Biochemist: An arginine on one helix of a Streptomyces polyprenyl synthetase marks the site that this nanobody is modelled against.

The target sequence, possibly a single domain of the enzyme, is MSQPTPVLSDDTRTLLLQVADTLDRVQPGAAMHEAIRLARPLVLAERLHGPTEAAFAAEQDLLAAMPPVRDRQTRGEYAALLRLIVQGVAA

The starting nanobody is QLQLQESGPGLVKPSETLSLTCTVSGGSVLDDLYFWGWIRQPPGKGLEWIGDIDVDGIANYNPSLENRVTISVDTSKNQFSLKLSSVTAADTAVYYCARSPVGRFKILDFDVRGQGTLVTVSS

Predicted structure:
């Protein structure tokens, strides 16, 4: 059975692109870290919804769509992966 | 190793704009694990959070000050700054720049702080 392409809400697609945009703009050649993967969804979800249950749900949806960071992966490489996920071209 | 250093005029006239700069060394103002912020302590009073800014340039401000405050980042100089307009004697305080970890937001939850600079509002 082939691996299904994730179905993403419009909000999750928008937030994934915001994560990718920051990673591309800010030090794209630097190492990507799991701490950044875990921290950014909270910031973006609360920016969108305030500190509400909707923000918690959006944070969890965003994290579920974000693959774990690979060894020696750069910020720019991780951003490129997120953009492929938004387009439905899962790696 | 990370150091924060405030700079700016120590004396500001009433109705003018207080302007301070924080120079970051031993780290980057573009670090997306942190907020970069300003706090102050008026004489004989507790610490008051002014605001902070993140890697995307999005600022959060104390509602009591938000009409008069702007926080910004100069990435080329690895600095962030505070402007507080229309000052009065009530704005006399020691001003600190500070760094706070990204996470559940807690006002005054800073892990690194500058030494502080006294700004006096006086004619």
């Amino acid at each position: 059975m082939s691996q299904p392409t994730p179905v993403l809400s419009d909000d999750t697609r928008t937030l994934l692109l915001q994560v990718a945009d920051t990673l591309d703009r800010v030090q794209p050649g630097a190492a990507m870290h799991e701490a950044i993967r875990l921290a950014r969804p909270l910031v973006l979800a609360e920016r969108l919804h305030g500190p509400t249950e909707a923000a918690f749900a959006a944070e969890q949806d965003l994290l579920a769509a974000m693959p774990p960071v690979r060894d020696r992966q750069t910020r720019g490489e991780y951003a490129a992966l997120l953009r492929l996920i938004v387009q439905g071209v899962a790696a | 190793q990370l150091q924060l250093q405030e700079s700016g005029p120590g004396l500001v006239k009433p109705s003018e704009t207080l302007s301070l700069t924080c120079t970051v060394s031993g780290g980057s103002v573009l670090d997306d694990l942190y907020f970069w912020g300003w706090i102050r302590q008026p004489p004989g009073k507790g610490l008051e959070w002014i605001g902070d800014i993140d890697v995307d340039g999005i600022a959060n401000y104390n509602p009591s000050l938000e009409n008069r405050v702007t926080i910004s980042v100069d990435t080329s100089k690895n600095q962030f700054s505070l402007k507080l307009s229309s000052v009065t004697a009530a704005d006399t305080a020691v001003y600190y720049c500070a760094r706070s970890p990204v996470g559940r937001f807690k006002i005054l939850d800073f892990d690194v702080r500058g030494q502080g600079t006294l700004v006096t509002v006086s004619s």

What surrounds that arginine?

Structural biologist: It is R47, numbering each chain sequentially with no antibody scheme. Binder D54 and D56 in CDR2 form salt bridges with it, and I58 lies against it. D56 also reaches target T22, R25 and R40, while binder D32 pairs with target R75. Nonpolar side chains from the three CDRs cover target V26, A35, I36, A39 and V43. All the structures and outcomes here are computed predictions, unconfirmed by experiment.

Biochemist: Does the binder's D54->N variant gain or lose affinity compared with the start?

Structural biologist: It loses a great deal of predicted affinity. D54 pairs with target R47, and with asparagine the nanobody cannot be placed reliably. The two side chains are nearly the same size, so the missing charge is the likely cause. The start remains the incumbent, meaning the best design so far and the basis for the next mutation.

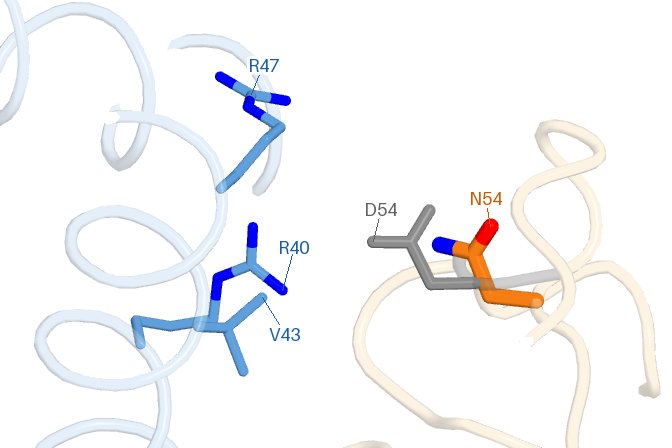
D54->N near target R40, V43 and R47, with the old side chain gray, the new one orange and target residues blue. These views use one predicted model apiece and draw its polar contacts as dashes; a bond that most other predictions lack is treated as absent in the text.

Biochemist: Does F35->Y, in CDR1, reduce binding?

Structural biologist: No, predicted binding rises sharply, and this becomes the incumbent. F35 rests against target V43, whereas tyrosine only grazes it. The mutation keeps the ring and adds a hydroxyl, but the contacts don't explain the gain.

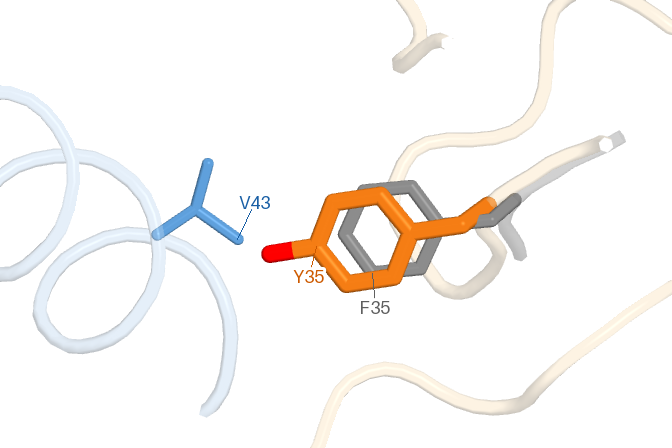
F35->Y beside target V43.

Biochemist: Is the V55->W variant, in CDR2, a weaker or stronger partner?

Structural biologist: Much weaker, the prediction suggests. Valine lies against target T22 and V26, while the tryptophan variant has no dependable modelled position. The large indole may not fit between the binder's D54 and D56 and the target surface.

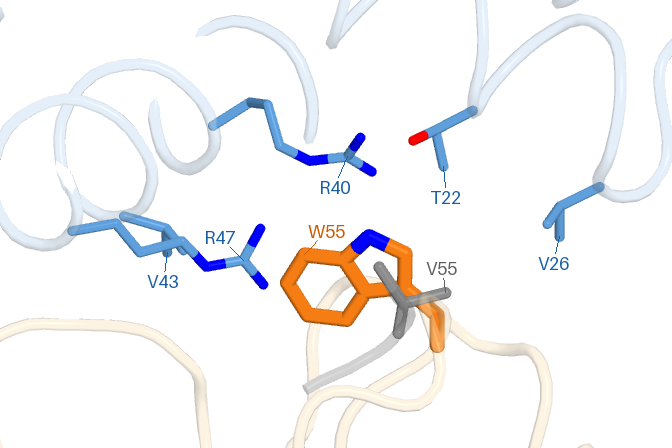
V55->W with target T22, V26, R40, V43 and R47.

Biochemist: Does V102->I, in CDR3, improve binding?

Structural biologist: No, it makes predicted binding worse. Isoleucine meets target A39 and V43 just as valine does, but binder R104 loses its contact with target L42. Perhaps the extra carbon nudges the loop out of position.

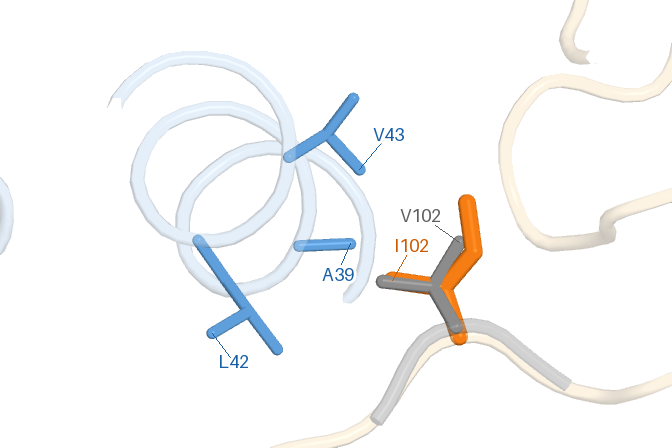
V102->I among target A39, L42 and V43.

Biochemist: Does D56->L gain or lose affinity against the incumbent?

Structural biologist: It is predicted to lose heavily. D56 sits against target T22, hydrogen bonds to it, and forms salt bridges with R25, R40 and R47. Leucine can offer none of those polar interactions, which probably explains why no convincing complex emerges.

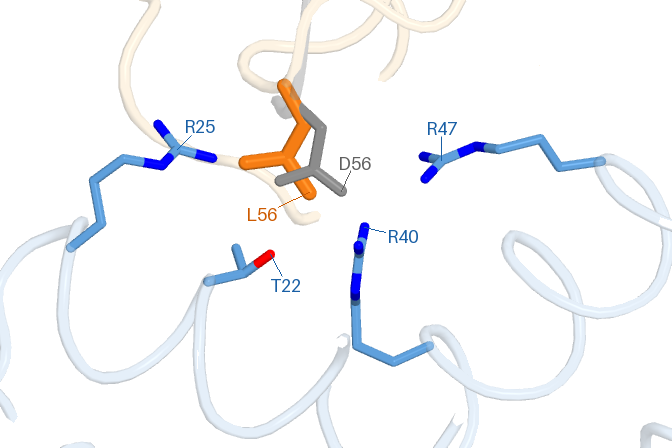
D56->L laid onto the earlier design's pose, with target T22, R25, R40 and R47.

Biochemist: Does L33->F, in CDR1, reduce binding?

Structural biologist: Yes, the computed reduction is large. Both leucine and phenylalanine contact target A35 and I36, so the partners alone don't account for it. A rigid, flat ring may suit that helical surface less well than a branched chain.

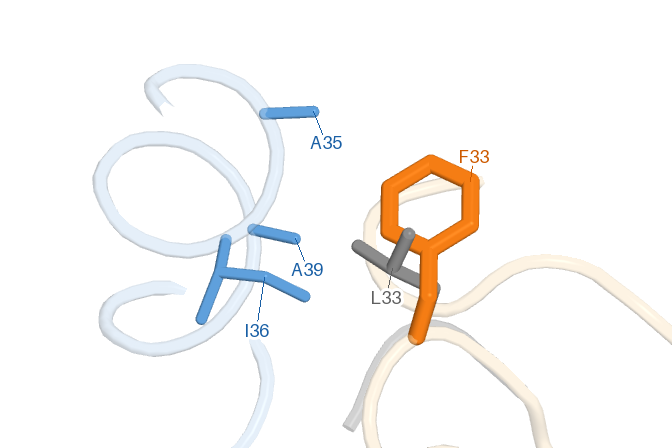
L33->F beside target A35, I36 and A39.

Biochemist: Is the V102->F variant a weaker or stronger partner?

Structural biologist: Far weaker, as modelled. Valine's fit against target A39 and V43 gives way to an uncertain placement of the whole binder. Taken with isoleucine, this suggests a tight space where the penalty grows with side chain size.

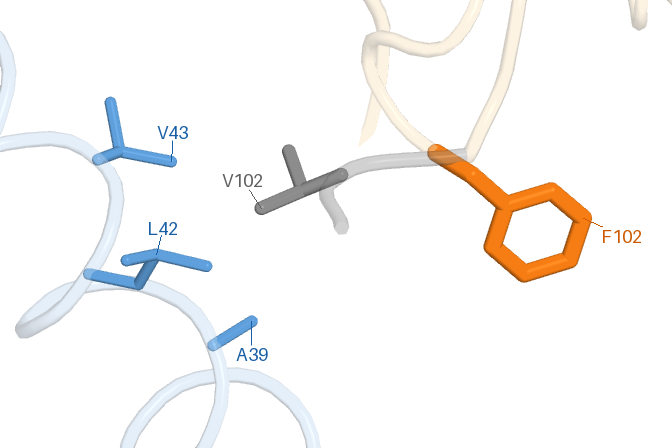
V102->F with target A39, L42 and V43.

Biochemist: Does D56->W improve binding?

Structural biologist: No, expected binding is much worse. Aspartate engages target T22 and the arginine cluster, whereas tryptophan leaves no trustworthy arrangement to inspect. As with leucine, a hydrophobic side chain seems a poor replacement for a carboxylate among positive charges.

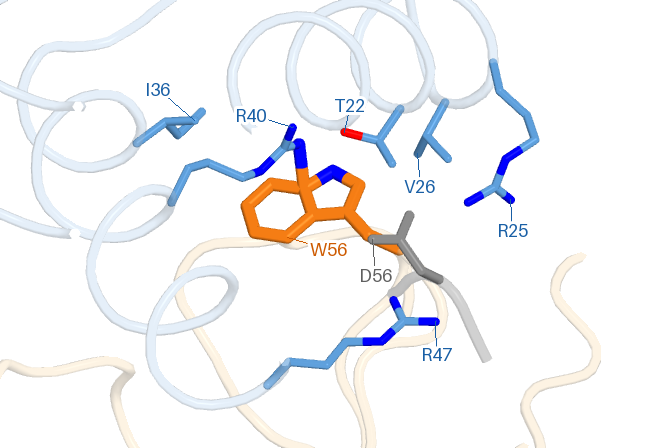
D56->W with target T22, R25, R40, R47 and their neighbours.

Biochemist: Does N60->R, in CDR2, gain or lose affinity?

Structural biologist: It gains predicted affinity. N60 has no consistent partner on the target, but arginine forms a salt bridge with target E46. Its length and charge plausibly bring that acid within reach. The incumbent now carries Y35 and R60.

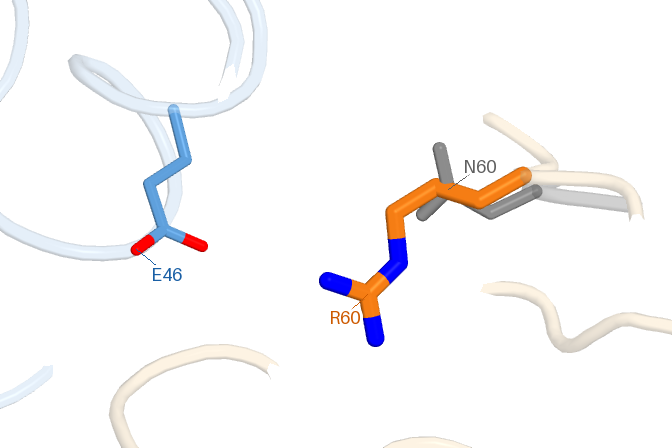
N60->R and target E46.

Biochemist: Does G103->R, in CDR3, reduce binding?

Structural biologist: No, it increases modelled binding, and R103 joins Y35 and R60 in the incumbent. Glycine and arginine both merely brush target L42 and E46. Elsewhere, binder D54 now meets target V43, and binder F105 meets target P51. The benefit may therefore be indirect, through a change in the loop's shape once the flexible glycine is replaced.

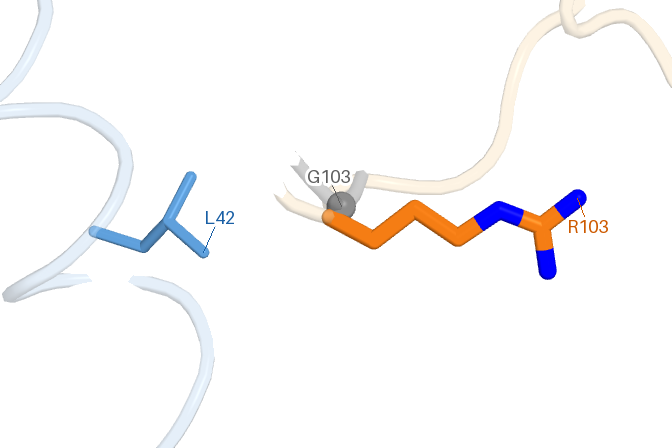
G103->R near target L42.

Biochemist: Is the D32->A variant, in CDR1, a weaker or stronger partner?

Structural biologist: Much weaker, by prediction. D32 lies against target I36 and R40 and pairs with R75, while alanine only skims A39 and R40. Binder F105 also loses its backbone hydrogen bond to target E46. Binder V55 and V102 gain contact with target V26 and L42, respectively, but that apparently cannot replace what the aspartate provides.

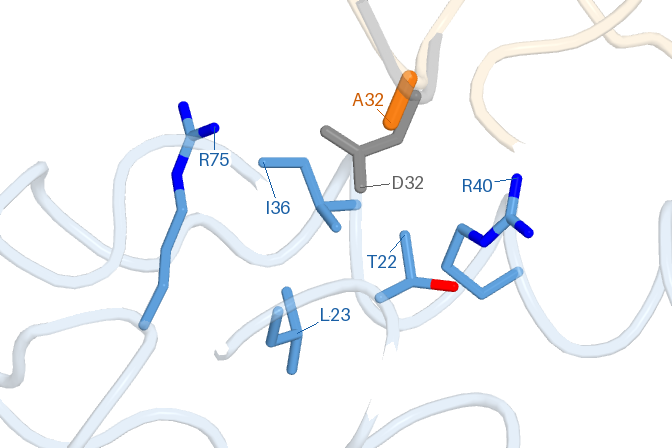
D32->A with target T22, L23, I36, R40 and R75.

Biochemist: Does V55->R improve binding?

Structural biologist: No, predicted binding is far worse. In this incumbent, V55 makes only glancing contact with target T22, R25, V26 and R40. Arginine settles against V26 but brings its charge close to target R40 and R75, so repulsion probably adds to the cost of its bulk. Binder Y35 gains contact with target V43, while binder D32 no longer rests against target R40.

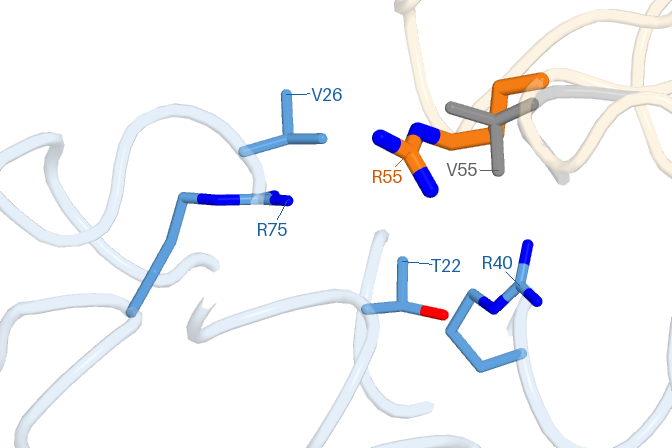
V55->R among target T22, V26, R40 and R75.

Biochemist: Does D56->E gain or lose affinity against the incumbent?

Structural biologist: It loses computed affinity. Glutamate lies against target T22 and R40 and keeps the salt bridges to R40 and R47, but gives up the R25 bridge and the T22 hydrogen bond. The loss comes despite new contacts, including a bridge from binder D54 to target R40. Since leucine and tryptophan cost more, charge seems to matter most, with aspartate's shorter reach giving the better geometry.

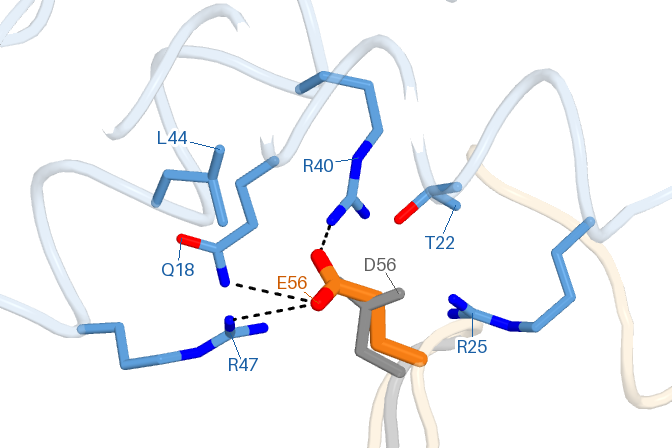
D56->E with target Q18, T22, R25, R40, L44 and R47.

Biochemist: Does V55->Y reduce binding?

Structural biologist: Yes, predicted binding falls. Where valine sits lightly, tyrosine presses against target T22, V26 and R40 and hydrogen bonds to R75, and binder D54 gains a bridge to R40. However, binder D56 loses its T22 hydrogen bond and R25 bridge, and binder D32 loses its packing against R40. Every larger residue tried here fares worse, possibly because it disturbs these aspartates.

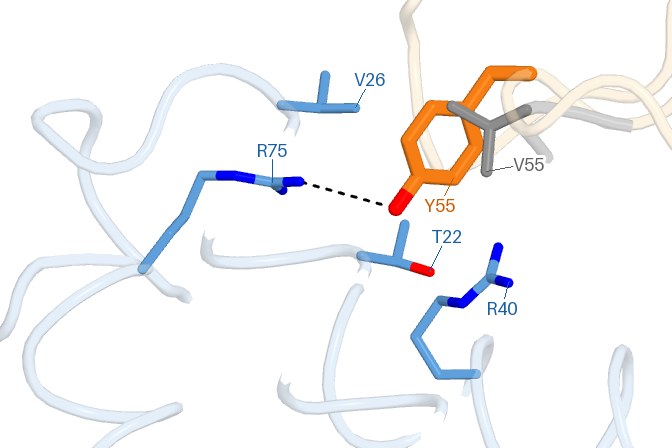
V55->Y beside target T22, V26, R40 and R75.

Biochemist: Is the R60->H variant a weaker or stronger partner?

Structural biologist: Weaker, the prediction indicates. The salt bridge to target E46 disappears, and histidine finds no lasting contact. Other contacts shift, with binder K106 gaining a backbone hydrogen bond to E46 and binder D54 leaving target V43. Histidine is shorter than arginine and mostly neutral, so it probably shares asparagine's limitation here.

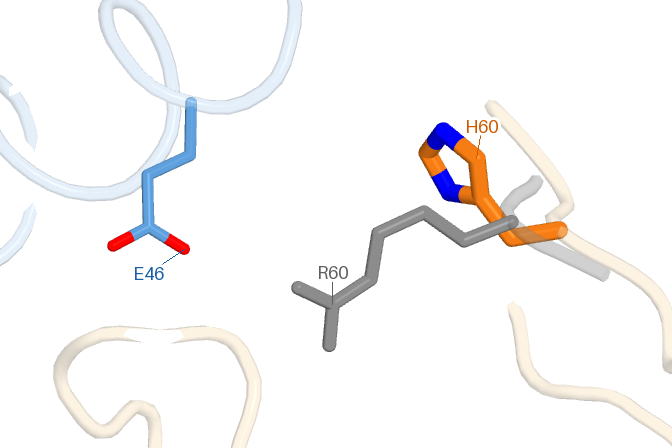
R60->H and target E46.

Biochemist: Does R104->D, in CDR3, improve binding?

Structural biologist: No, it worsens modelled binding. R104 lies along target F56 and pairs with E59, while aspartate holds on to nothing. Binder F105 also loses its contacts with target E46 and P51, and binder D54 its contact with target V43. A short acid presumably can neither cover the ring nor complement the glutamate, and the adjoining loop may loosen as a result.

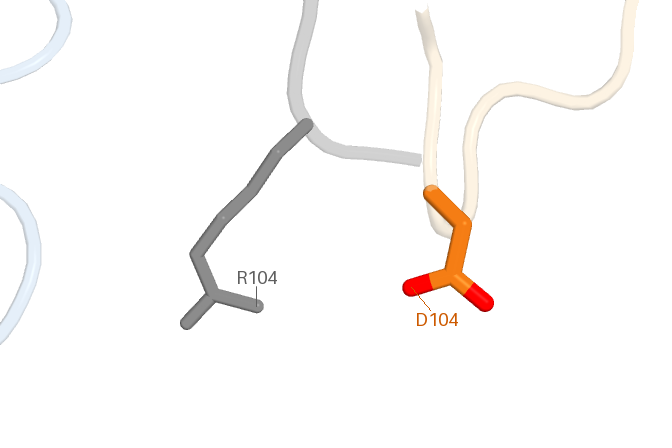
R104->D with the old binder laid onto the new pose, and no target residue near enough to draw.

Biochemist: Does Y35->L gain or lose affinity?

Structural biologist: It is expected to lose affinity. Tyrosine lightly touches target L42 and V43, whereas leucine makes no persistent contact, although binder R104 gains one with L42. Tyrosine outranks both phenylalanine and leucine, so its hydroxyl may matter, but the contacts don't show how.

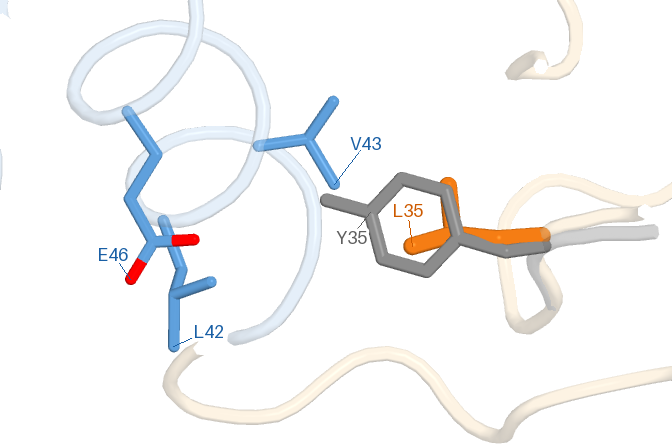
Y35->L near target L42, V43 and E46.

Biochemist: Which design is best overall?

Structural biologist: The one carrying F35->Y, N60->R and G103->R. Its predicted binding is far better than the start's, and its interface is modelled with confidence.

Its sequence is QLQLQESGPGLVKPSETLSLTCTVSGGSVLDDLYYWGWIRQPPGKGLEWIGDIDVDGIARYNPSLENRVTISVDTSKNQFSLKLSSVTAADTAVYYCARSPVRRFKILDFDVRGQGTLVTVSS

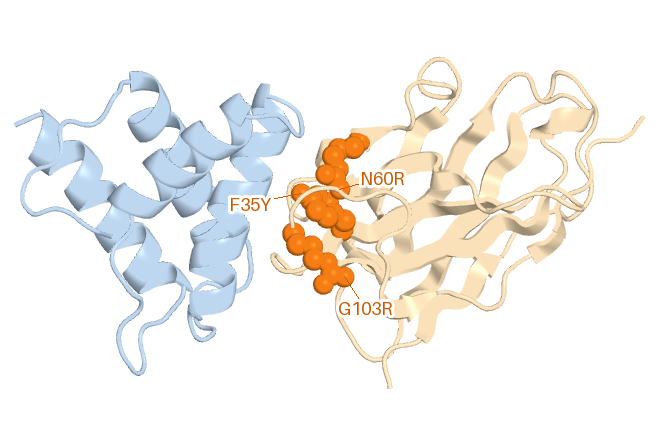
The whole final complex, with the target pale blue, the binder pale orange and the side chains that differ from the start as orange spheres.

Biochemist: What does this target want from a binder?

Structural biologist: The predictions favor matching charges on either side of a closely fitted nonpolar patch. On the target's basic side they favor aspartates, with binder D32 facing target R75, D54 facing R47, and D56 among R25, R40 and R47, where it also hydrogen bonds to T22. On the acidic side they favor arginines, with binder R60 reaching target E46 and R104 reaching E59 and F56.

The nonpolar patch suits modest aliphatic side chains, namely binder L33 against target A35 and I36, and binder V102 against target A39 and V43. Binder Y35 and R103 are favored too, though they make little direct contact. Binder I58 lies against target R47 and binder F105 engages target E46 and P51, but no variant tests either position.

The predictions argue against neutralizing the aspartates, lengthening D56, removing the positive charge at binder positions 60 or 104, and adding bulk at 33, 55 or 102. At position 55 they favor a small, uncharged side chain, even over a larger one that touches more of the target.